# Side-chain choices in a minibinder for an Hpt protein

A histidine, the amino acid for which histidine phosphotransfer (Hpt) proteins are named, lay among arginines, serines and nonpolar side chains on the helical surface studied here. The target was an Hpt protein from Pseudodesulfovibrio, and the binder was a 78-residue minibinder.

Target sequence: MKRFQVMIDADLQPILPRYFEIRWEELRQMEEAAGKGDGEMLRTLGHRLKGTGSSYGFRRLTELGAAIEDAGQAVDIKGAAGLIAEVRQYLEHVDIIFGSQD

Starting binder sequence: SKRKVRILRKLFKNAANDKPDFEKRVVEEIAERVLDALKAGATLEELLDIVDEVVEENGADEDDFEGVKEDIKEVDEL

Predicted structure:
């Protein structure tokens, strides 16, 4: 299994569990939208993932969010499903390394 | 609430740094006004209203700042 190491500012530690709770629920919503062929919902969820990945420094989530947004806008449901699977892989295998970014 | 101010400042800095120049300035203005209001005891509703005001004043797209609103909400819950 591939692991993803991400350095996160230690000050963000108290809020990080809630951040991931939201991402897991959004992933569930993305999977549901893909199953329904709902391109507009995929665009909206992808846009949100892109925006929230940046605040914590999860660059891969930002990239995947942008790609899912584009796939949703194009109604490329199969492409979106593959990207959503990558989001699931990331959330399941990310390891957090806490540090200071003064 | 110094902990909340410290955390939210870092989230805003990260959010701004990942945006193109126009949206970066909008996030920086949001950060200044929201952090000042948070220090002054503003309610969650007041903080979110500031985001809406800054976005409107700059002619920005509200969808581009939903992550900023999520950050404010989550810090408020701490």
């Amino acid at each position: 299994m591939k692991r993803f190491q991400v350095m996160i500012d230690a000050d963000l530690q108290p809020i990080l569990p809630r951040y991931f709770e939201i991402r897991w629920e959004e992933l569930r919503q993305m999977e549901e939208a893909a199953g329904k062929g709902d391109g507009e919902m995929l665009r909206t969820l992808g846009h949100r993932l892109k925006g929230t990945g940046s605040s914590y420094g999860f660059r891969r989530l930002t990239e995947l969010g942008a790609a899912i947004e584009d796939a949703g806008q194009a109604v490329d449901i199969k492409g979106a499903a593959g990207l959503i699977a990558e989001v699931r892989q990331y959330l399941e295998h990310v390891d957090i390394i806490f540090g200071s970014q003064d | 609430s110094k902990r909340k101010v410290r955390i939210l400042r870092k989230l805003f800095k990260n959010a701004a740094n990942d945006k193109p120049d126009f949206e970066k300035r909008v996030v920086e203005e949001i950060a200044e006004r929201v952090l000042d209001a948070l220090k002054a005891g503003a309610t969650l509703e007041e903080l979110l209203d500031i985001v809406d005001e800054v976005v409107e004043e700059n002619g920005a797209d509200e969808d581009d700042f939903e992550g900023v609103k999520e950050d404010i909400k989550e810090v408020d819950e701490l």

All structures and binding outcomes were computed rather than measured.

Helix 1 of the binder ran from target Pro14 and Asp11 toward target Ser54 and Ser55, while helix 4 stretched from target His47 past Ile22 to Ile15. Each candidate was made by editing the parent sequence, meaning the best binder up to that point, and was compared with it.

## 1. Leucine in place of Asn14

In the variant with leucine in place of Asn14, predicted recognition of the target was poorer than in the parent sequence. This helix 1 asparagine had rested against target Ser55 and hydrogen-bonded to its backbone. Leucine kept the packing but had no polar group for the bond, a likely cause of the decline. Binder Arg6, Leu11 and Asp63 also lost contacts.

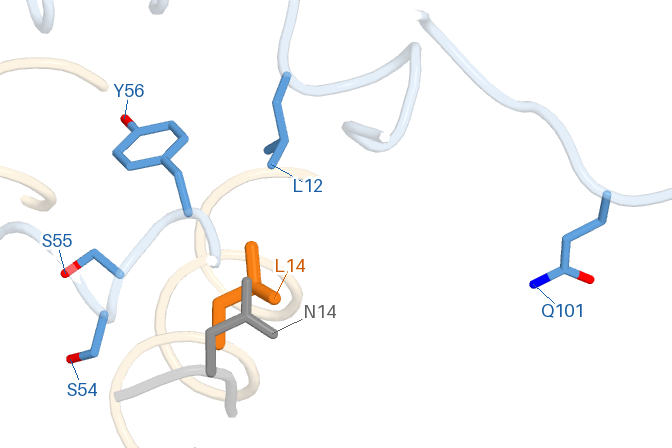
Leucine (orange) in place of binder Asn14 (gray), with target residues including Ser55 and Tyr56 in blue. Only one of the repeated predictions is pictured each time, with dashes for its possible hydrogen bonds; a bond that most other predictions lack is treated as absent in the text.

## 2. Asparagine in place of Asp64

For asparagine in place of Asp64, the computed verdict on binding was little change. The aspartate, in helix 4, had hydrogen-bonded to target His47, whereas asparagine only grazed it. Neither that bond nor the negative charge seemed essential, and the parent sequence was retained.

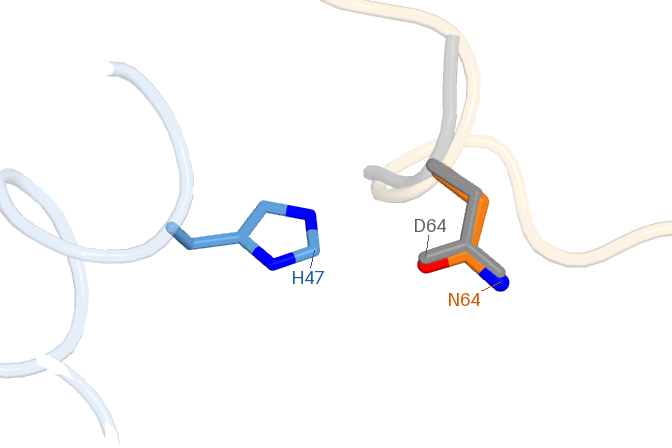
Asparagine in place of binder Asp64, beside target His47.

## 3. Glutamate in place of Asp63

When the binder took on glutamate in place of Asp63, its engagement with the target was predicted to be enhanced. The backbone of this helix 4 residue still hydrogen-bonded to target His47, and the side chain now formed a salt bridge with target Arg43. The extra methylene probably supplied the reach, outweighing the nearby negative charge of target Glu69. The edit was carried forward.

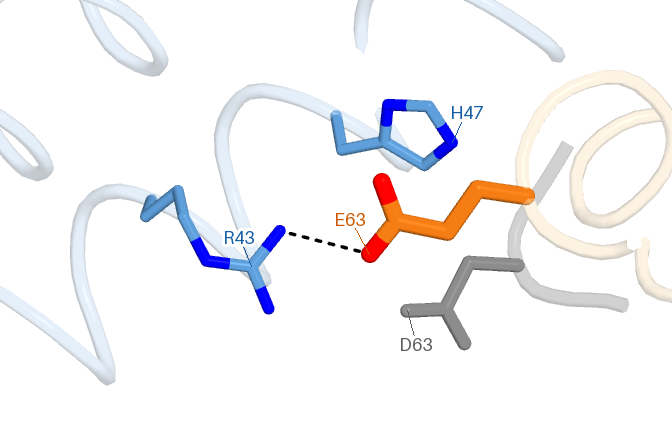
Glutamate in place of binder Asp63, with target Arg43 and His47.

## 4. Tyrosine in place of Asn14, alanine in place of Val75

Modeled here were tyrosine in place of Asn14 and alanine in place of Val75, and they appeared to impair binding severely. Asn14 had bonded to the backbone of target Ser55, and Val75, in helix 4, had lain against target Ile15. The candidate could not be placed reliably on the target, so its contacts were unknown, and neither edit could be singled out.

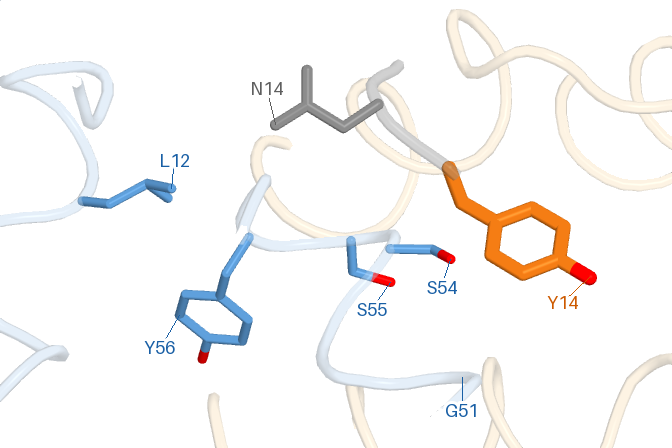
Tyrosine in place of binder Asn14, laid onto the parent's pose near target Ser54, Ser55 and Tyr56.

## 5. Serine in place of Asp18

With serine in place of Asp18, predicted recognition fell below that of the parent sequence. The helix 1 aspartate had both touched and hydrogen-bonded to target Ser54, which the shorter serine scarcely reached. That loss may have outweighed a new hydrogen bond between binder Glu74 and target Tyr56.

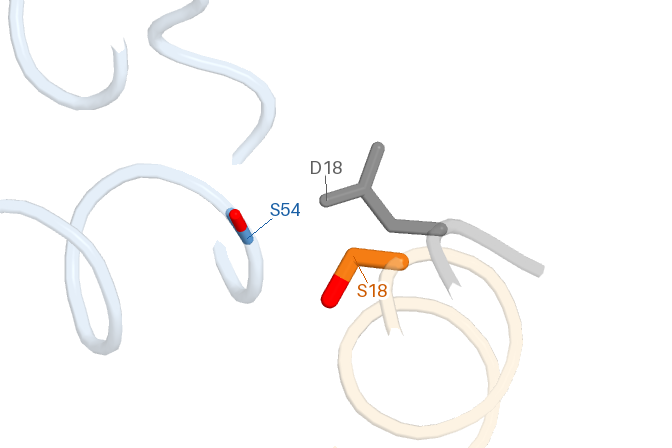
Serine in place of binder Asp18, beside target Ser54.

## 6. Valine in place of Glu66

The computed verdict on valine in place of Glu66 was weaker binding. The glutamate, in helix 4, had only brushed target His47, and valine found no consistent partner. So small a change in contacts did not explain the result.

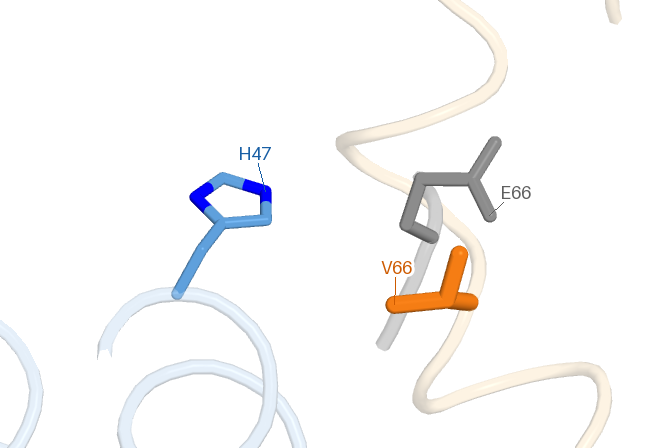
Valine in place of binder Glu66, with target His47.

## 7. Valine in place of Lys13

Given valine in place of Lys13, the binder was expected to engage the target less well. The helix 1 lysine had formed a salt bridge with Asp102 at the end of the target chain, while the short, uncharged valine made no lasting contact. The missing charge pair was a plausible cause, although binder Glu74 gained a hydrogen bond to target Tyr56.

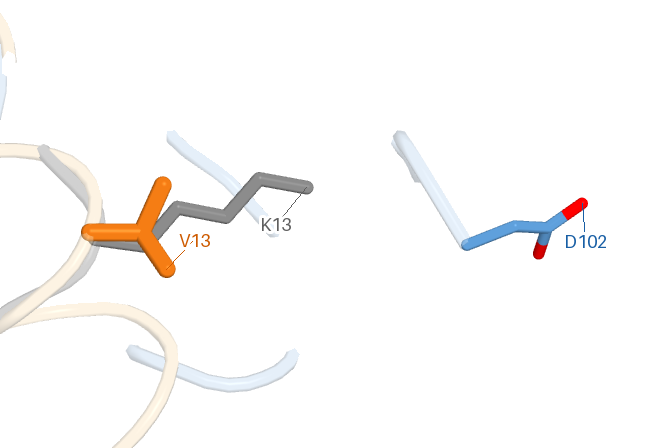
Valine in place of binder Lys13, with target Asp102.

## 8. Isoleucine in place of Glu74

This candidate modeled isoleucine in place of Glu74, which appeared to enhance binding. In the parent sequence, this helix 4 glutamate had touched target Ile22 and paired with target Arg23. Isoleucine instead nestled against target Ile15, Arg18 and Ile22. A branched hydrocarbon probably suited this largely nonpolar patch better than a carboxylate did. Although binder Glu63 lost its backbone bond to target His47, the edit was carried forward.

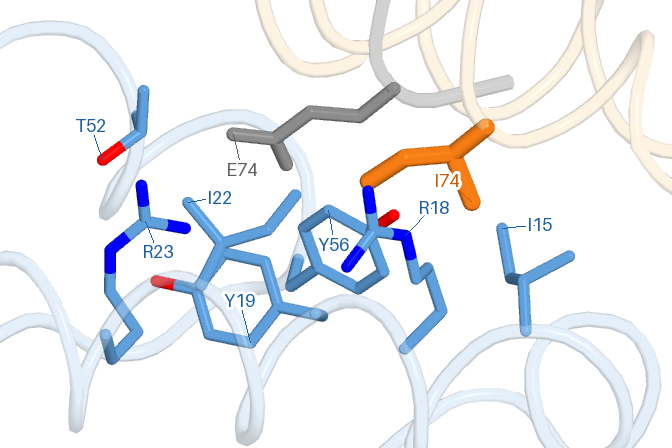
Isoleucine in place of binder Glu74, among target Ile15, Arg18, Tyr19, Ile22 and Arg23.

## 9. Aspartate in place of Glu63, serine in place of Gly67

In the variant with aspartate in place of Glu63 and serine in place of Gly67, predicted recognition roughly equaled that of the parent sequence. Position 63 traded its bridge to target Arg43 and its packing against target His47 for a backbone bond to that histidine, and binder Glu66 lost a bridge to target Arg48. One helical turn along, serine met target Gly51 and Thr52, where glycine had made little contact. Gains and losses may have canceled, and neither edit was kept.

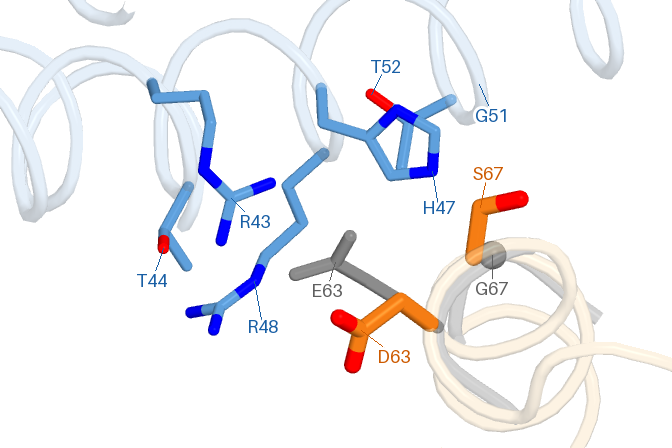
Aspartate in place of binder Glu63 and serine in place of Gly67, with target Arg43, His47, Gly51 and Thr52.

## 10. Aspartate in place of Glu66

For aspartate in place of Glu66, computed binding held about steady. The shorter acid gave up the salt bridge to target Arg48, while binder Glu63 regained its backbone bond to target His47 and binder Ile74 reached target Tyr19. The bridge therefore seemed dispensable, and the parent sequence stood.

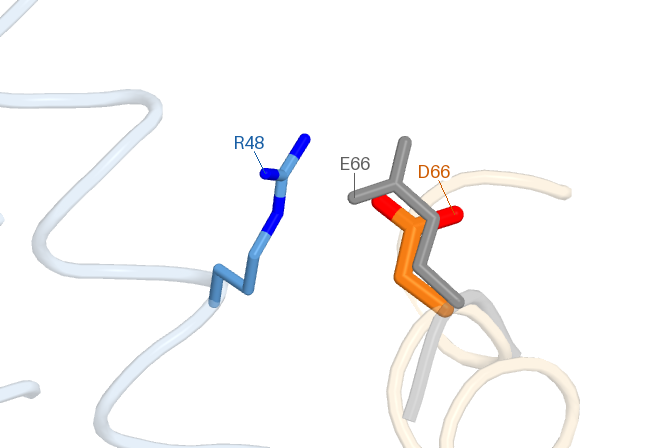
Aspartate in place of binder Glu66, beside target Arg48.

## 11. Alanine in place of Asp18

When the binder took on alanine in place of Asp18, its predicted engagement was largely preserved. Alanine hardly reached target Ser54, but in this parent the aspartate had merely leaned on that residue, without the hydrogen bond it made before candidate 5. There may thus have been less to lose. The edit was not adopted.

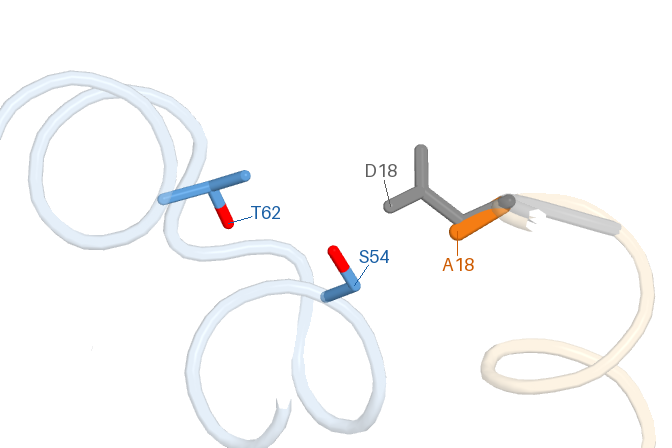
Alanine in place of binder Asp18, with target Ser54 and Thr62.

## 12. Serine in place of Glu66, phenylalanine in place of Asp71

Serine in place of Glu66 and phenylalanine in place of Asp71 were modeled together and appeared to leave binding much as it was. Serine lost the bridge to target Arg48, and phenylalanine, also in helix 4, replaced a hydrogen bond to target Ser55 with packing. Binder Val75 gained contact with target Ile15, and binder Glu63 a backbone bond to target His47, perhaps in compensation. Neither edit was kept.

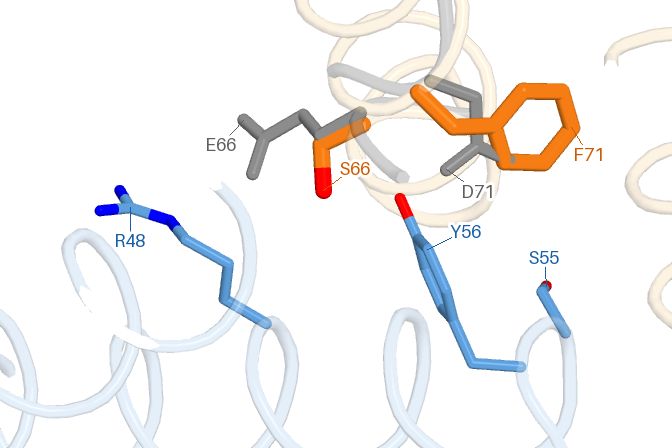
Phenylalanine in place of binder Asp71 and serine in place of Glu66, with target Arg48, Ser55 and Tyr56.

## 13. Aspartate in place of Glu70

With aspartate in place of Glu70, predicted recognition was far poorer than in the parent sequence. The helix 4 glutamate had lain along target Ile22 and formed a salt bridge with target Arg23. Aspartate turned instead to target Arg48 and Thr52, yet remained near the like charge of target Glu26. Binder Glu66 lost its own bridge to that arginine, and binder Leu11 parted from target Ile15. Since the charge was unchanged, side-chain length was probably decisive.

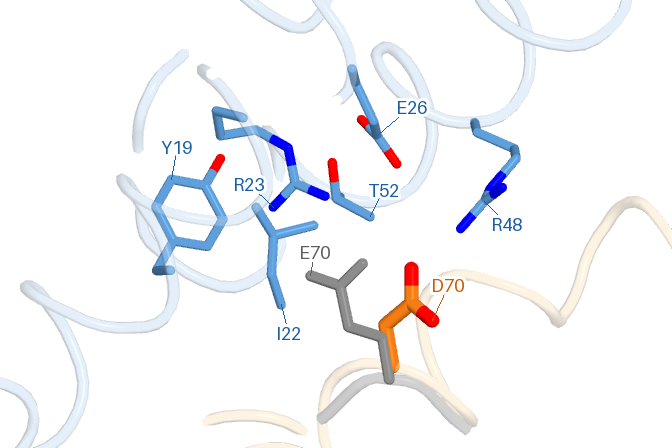
Aspartate in place of binder Glu70, among target Ile22, Arg23, Glu26, Arg48 and Thr52.

## 14. Histidine in place of Ala15, methionine in place of Glu70

The computed verdict on histidine in place of Ala15 with methionine in place of Glu70 was that binding worsened. Histidine, in helix 1, pressed against target Ser55, which alanine had only skimmed. Methionine still covered target Ile22 but could not pair with target Arg23. Binder Asp71 gained contact with target Tyr56, while binder Leu11 and Asp18 drew away from target Ser55 and Ser54, respectively. The lost salt bridge may have contributed, but the edits were not tested separately.

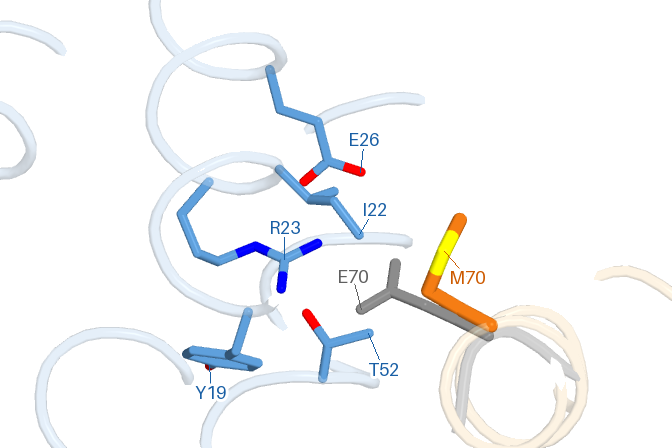
Methionine in place of binder Glu70, with target Ile22, Arg23 and Glu26.

## 15. Histidine in place of Arg6

Given histidine in place of Arg6, the binder was expected to engage the target about as well as before. At this helix 1 position, a salt bridge to target Asp11 gave way to a hydrogen bond and packing with the same residue. Either arrangement apparently served, and the parent sequence was retained.

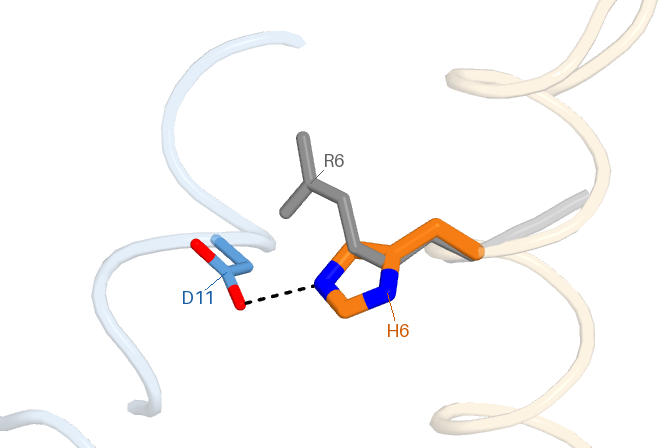
Histidine in place of binder Arg6, beside target Asp11.

## 16. Leucine in place of Asp71

Modeled in this case was leucine in place of Asp71, and it appeared to impair binding. Leucine sat against target Ser55 and Tyr56 but forfeited the aspartate's hydrogen bond to the serine. The fit of this particular side chain seemingly did not repay the loss.

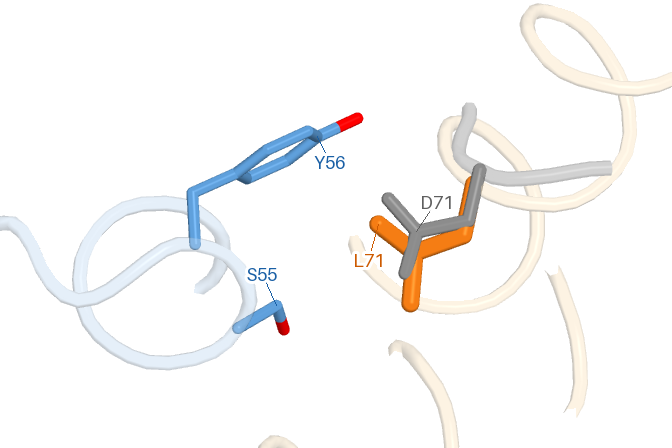
Leucine in place of binder Asp71, with target Ser55 and Tyr56.

## 17. Threonine in place of Glu70

In the variant with threonine in place of Glu70, predicted recognition dropped far below that of the parent sequence. Threonine made no bridge to target Arg23 and only glancing contact with target Ile22, while binder Asp71 shifted its hydrogen bond from target Ser55 to Tyr56. As with aspartate, a short side chain seemed unable to span this part of the surface.

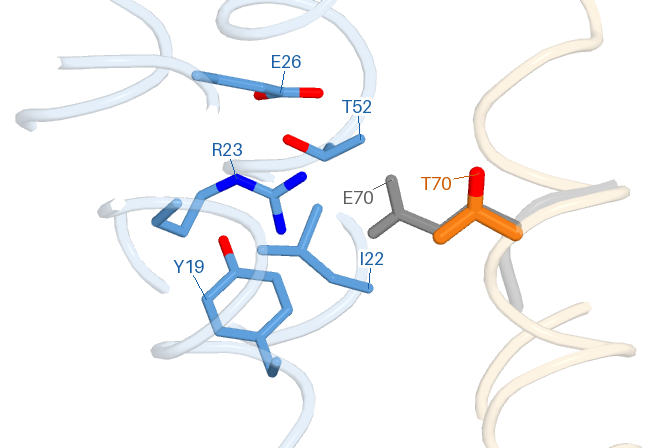
Threonine in place of binder Glu70, with target Tyr19, Ile22 and Arg23.

## 18. Arginine in place of Lys19, methionine in place of Asp71

For arginine in place of Lys19 with methionine in place of Asp71, the computed verdict was improved binding. The lysine, in a loop, had lacked a regular partner, and arginine just grazed target Gly51. Methionine exchanged the hydrogen bond to target Ser55 for packing against target Tyr56. Binder Ile74 also reached target Tyr19, though binder Leu11 lost touch with target Ile15 and Ser55. Flexible methionine may have fitted the tyrosine better than leucine or phenylalanine had, but neither edit could be credited alone. Both were carried forward.

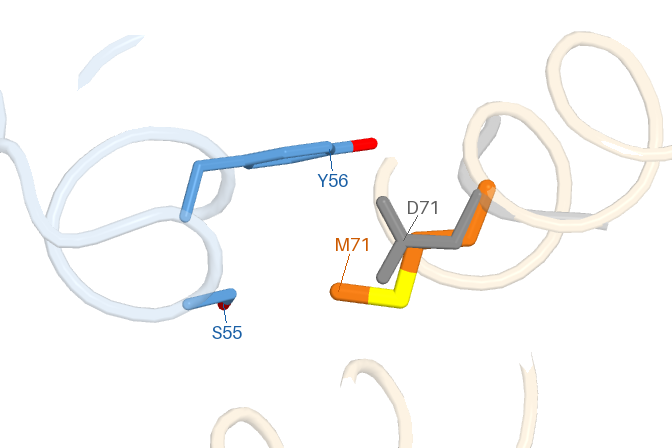
Methionine in place of binder Asp71, with target Ser55 and Tyr56.

## 19. Leucine in place of Asn14

When the new parent sequence took on leucine in place of Asn14, its engagement with the target was predicted to be impaired. Leucine now lay against target Tyr56, without the asparagine's packing or hydrogen bond at target Ser55. Binder Ala15 gained contact with that serine, and binder Ile7 slipped off target Ile15. The agreement with candidate 1 suggested that the bond to the target backbone mattered.

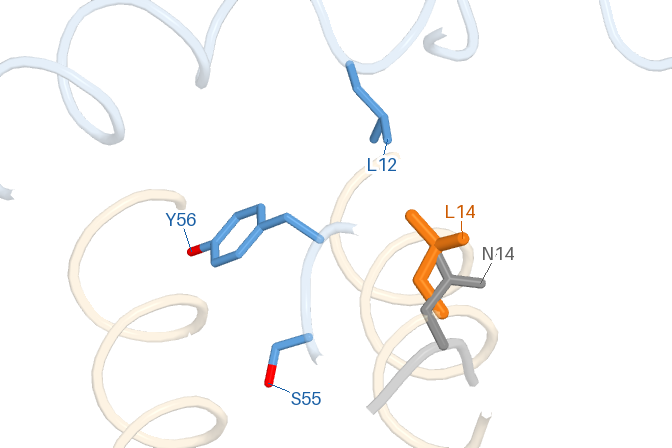
Leucine in place of binder Asn14, with target Leu12, Ser55 and Tyr56.

## The resulting design

Candidate 18 was the best overall, with a confidently predicted interface that ranked far above the starting one. It carried arginine in place of Lys19, glutamate in place of Asp63, methionine in place of Asp71 and isoleucine in place of Glu74.

Final binder sequence: SKRKVRILRKLFKNAANDRPDFEKRVVEEIAERVLDALKAGATLEELLDIVDEVVEENGADEEDFEGVKEMIKIVDEL

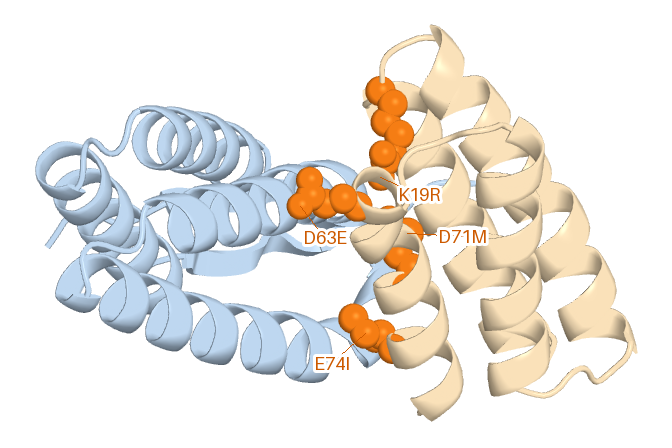
The whole final complex, with the target pale blue, the binder pale orange and the side chains that differ from the start as orange spheres.

## What this target wanted from a binder

On binder helix 4, the predictions favored long acidic side chains alongside nonpolar ones. Glutamate at position 70 reached across target Ile22 to Arg23, glutamate at 63 reached target Arg43, and isoleucine at 74 covered target Ile15, Arg18, Tyr19 and Ile22. Methionine at 71, facing target Tyr56, was favored in company with arginine at 19.

On binder helix 1, they favored keeping asparagine at 14 for the backbone of target Ser55, and lysine at 13. Binder Lys10, paired with target Asp9 and Asp11, and binder Leu11, against target Leu12 and Tyr56, also lined the interface but were never varied. Positions 6 and 64 each tolerated a polar replacement, whereas results at 18 and 66 varied with the edit and the parent.

The predictions argued most strongly against shortening binder Glu70. They also disfavored leucine at 14 or 71, valine at 13 or 66, serine at 18, and the combination of tyrosine at 14 with alanine at 75.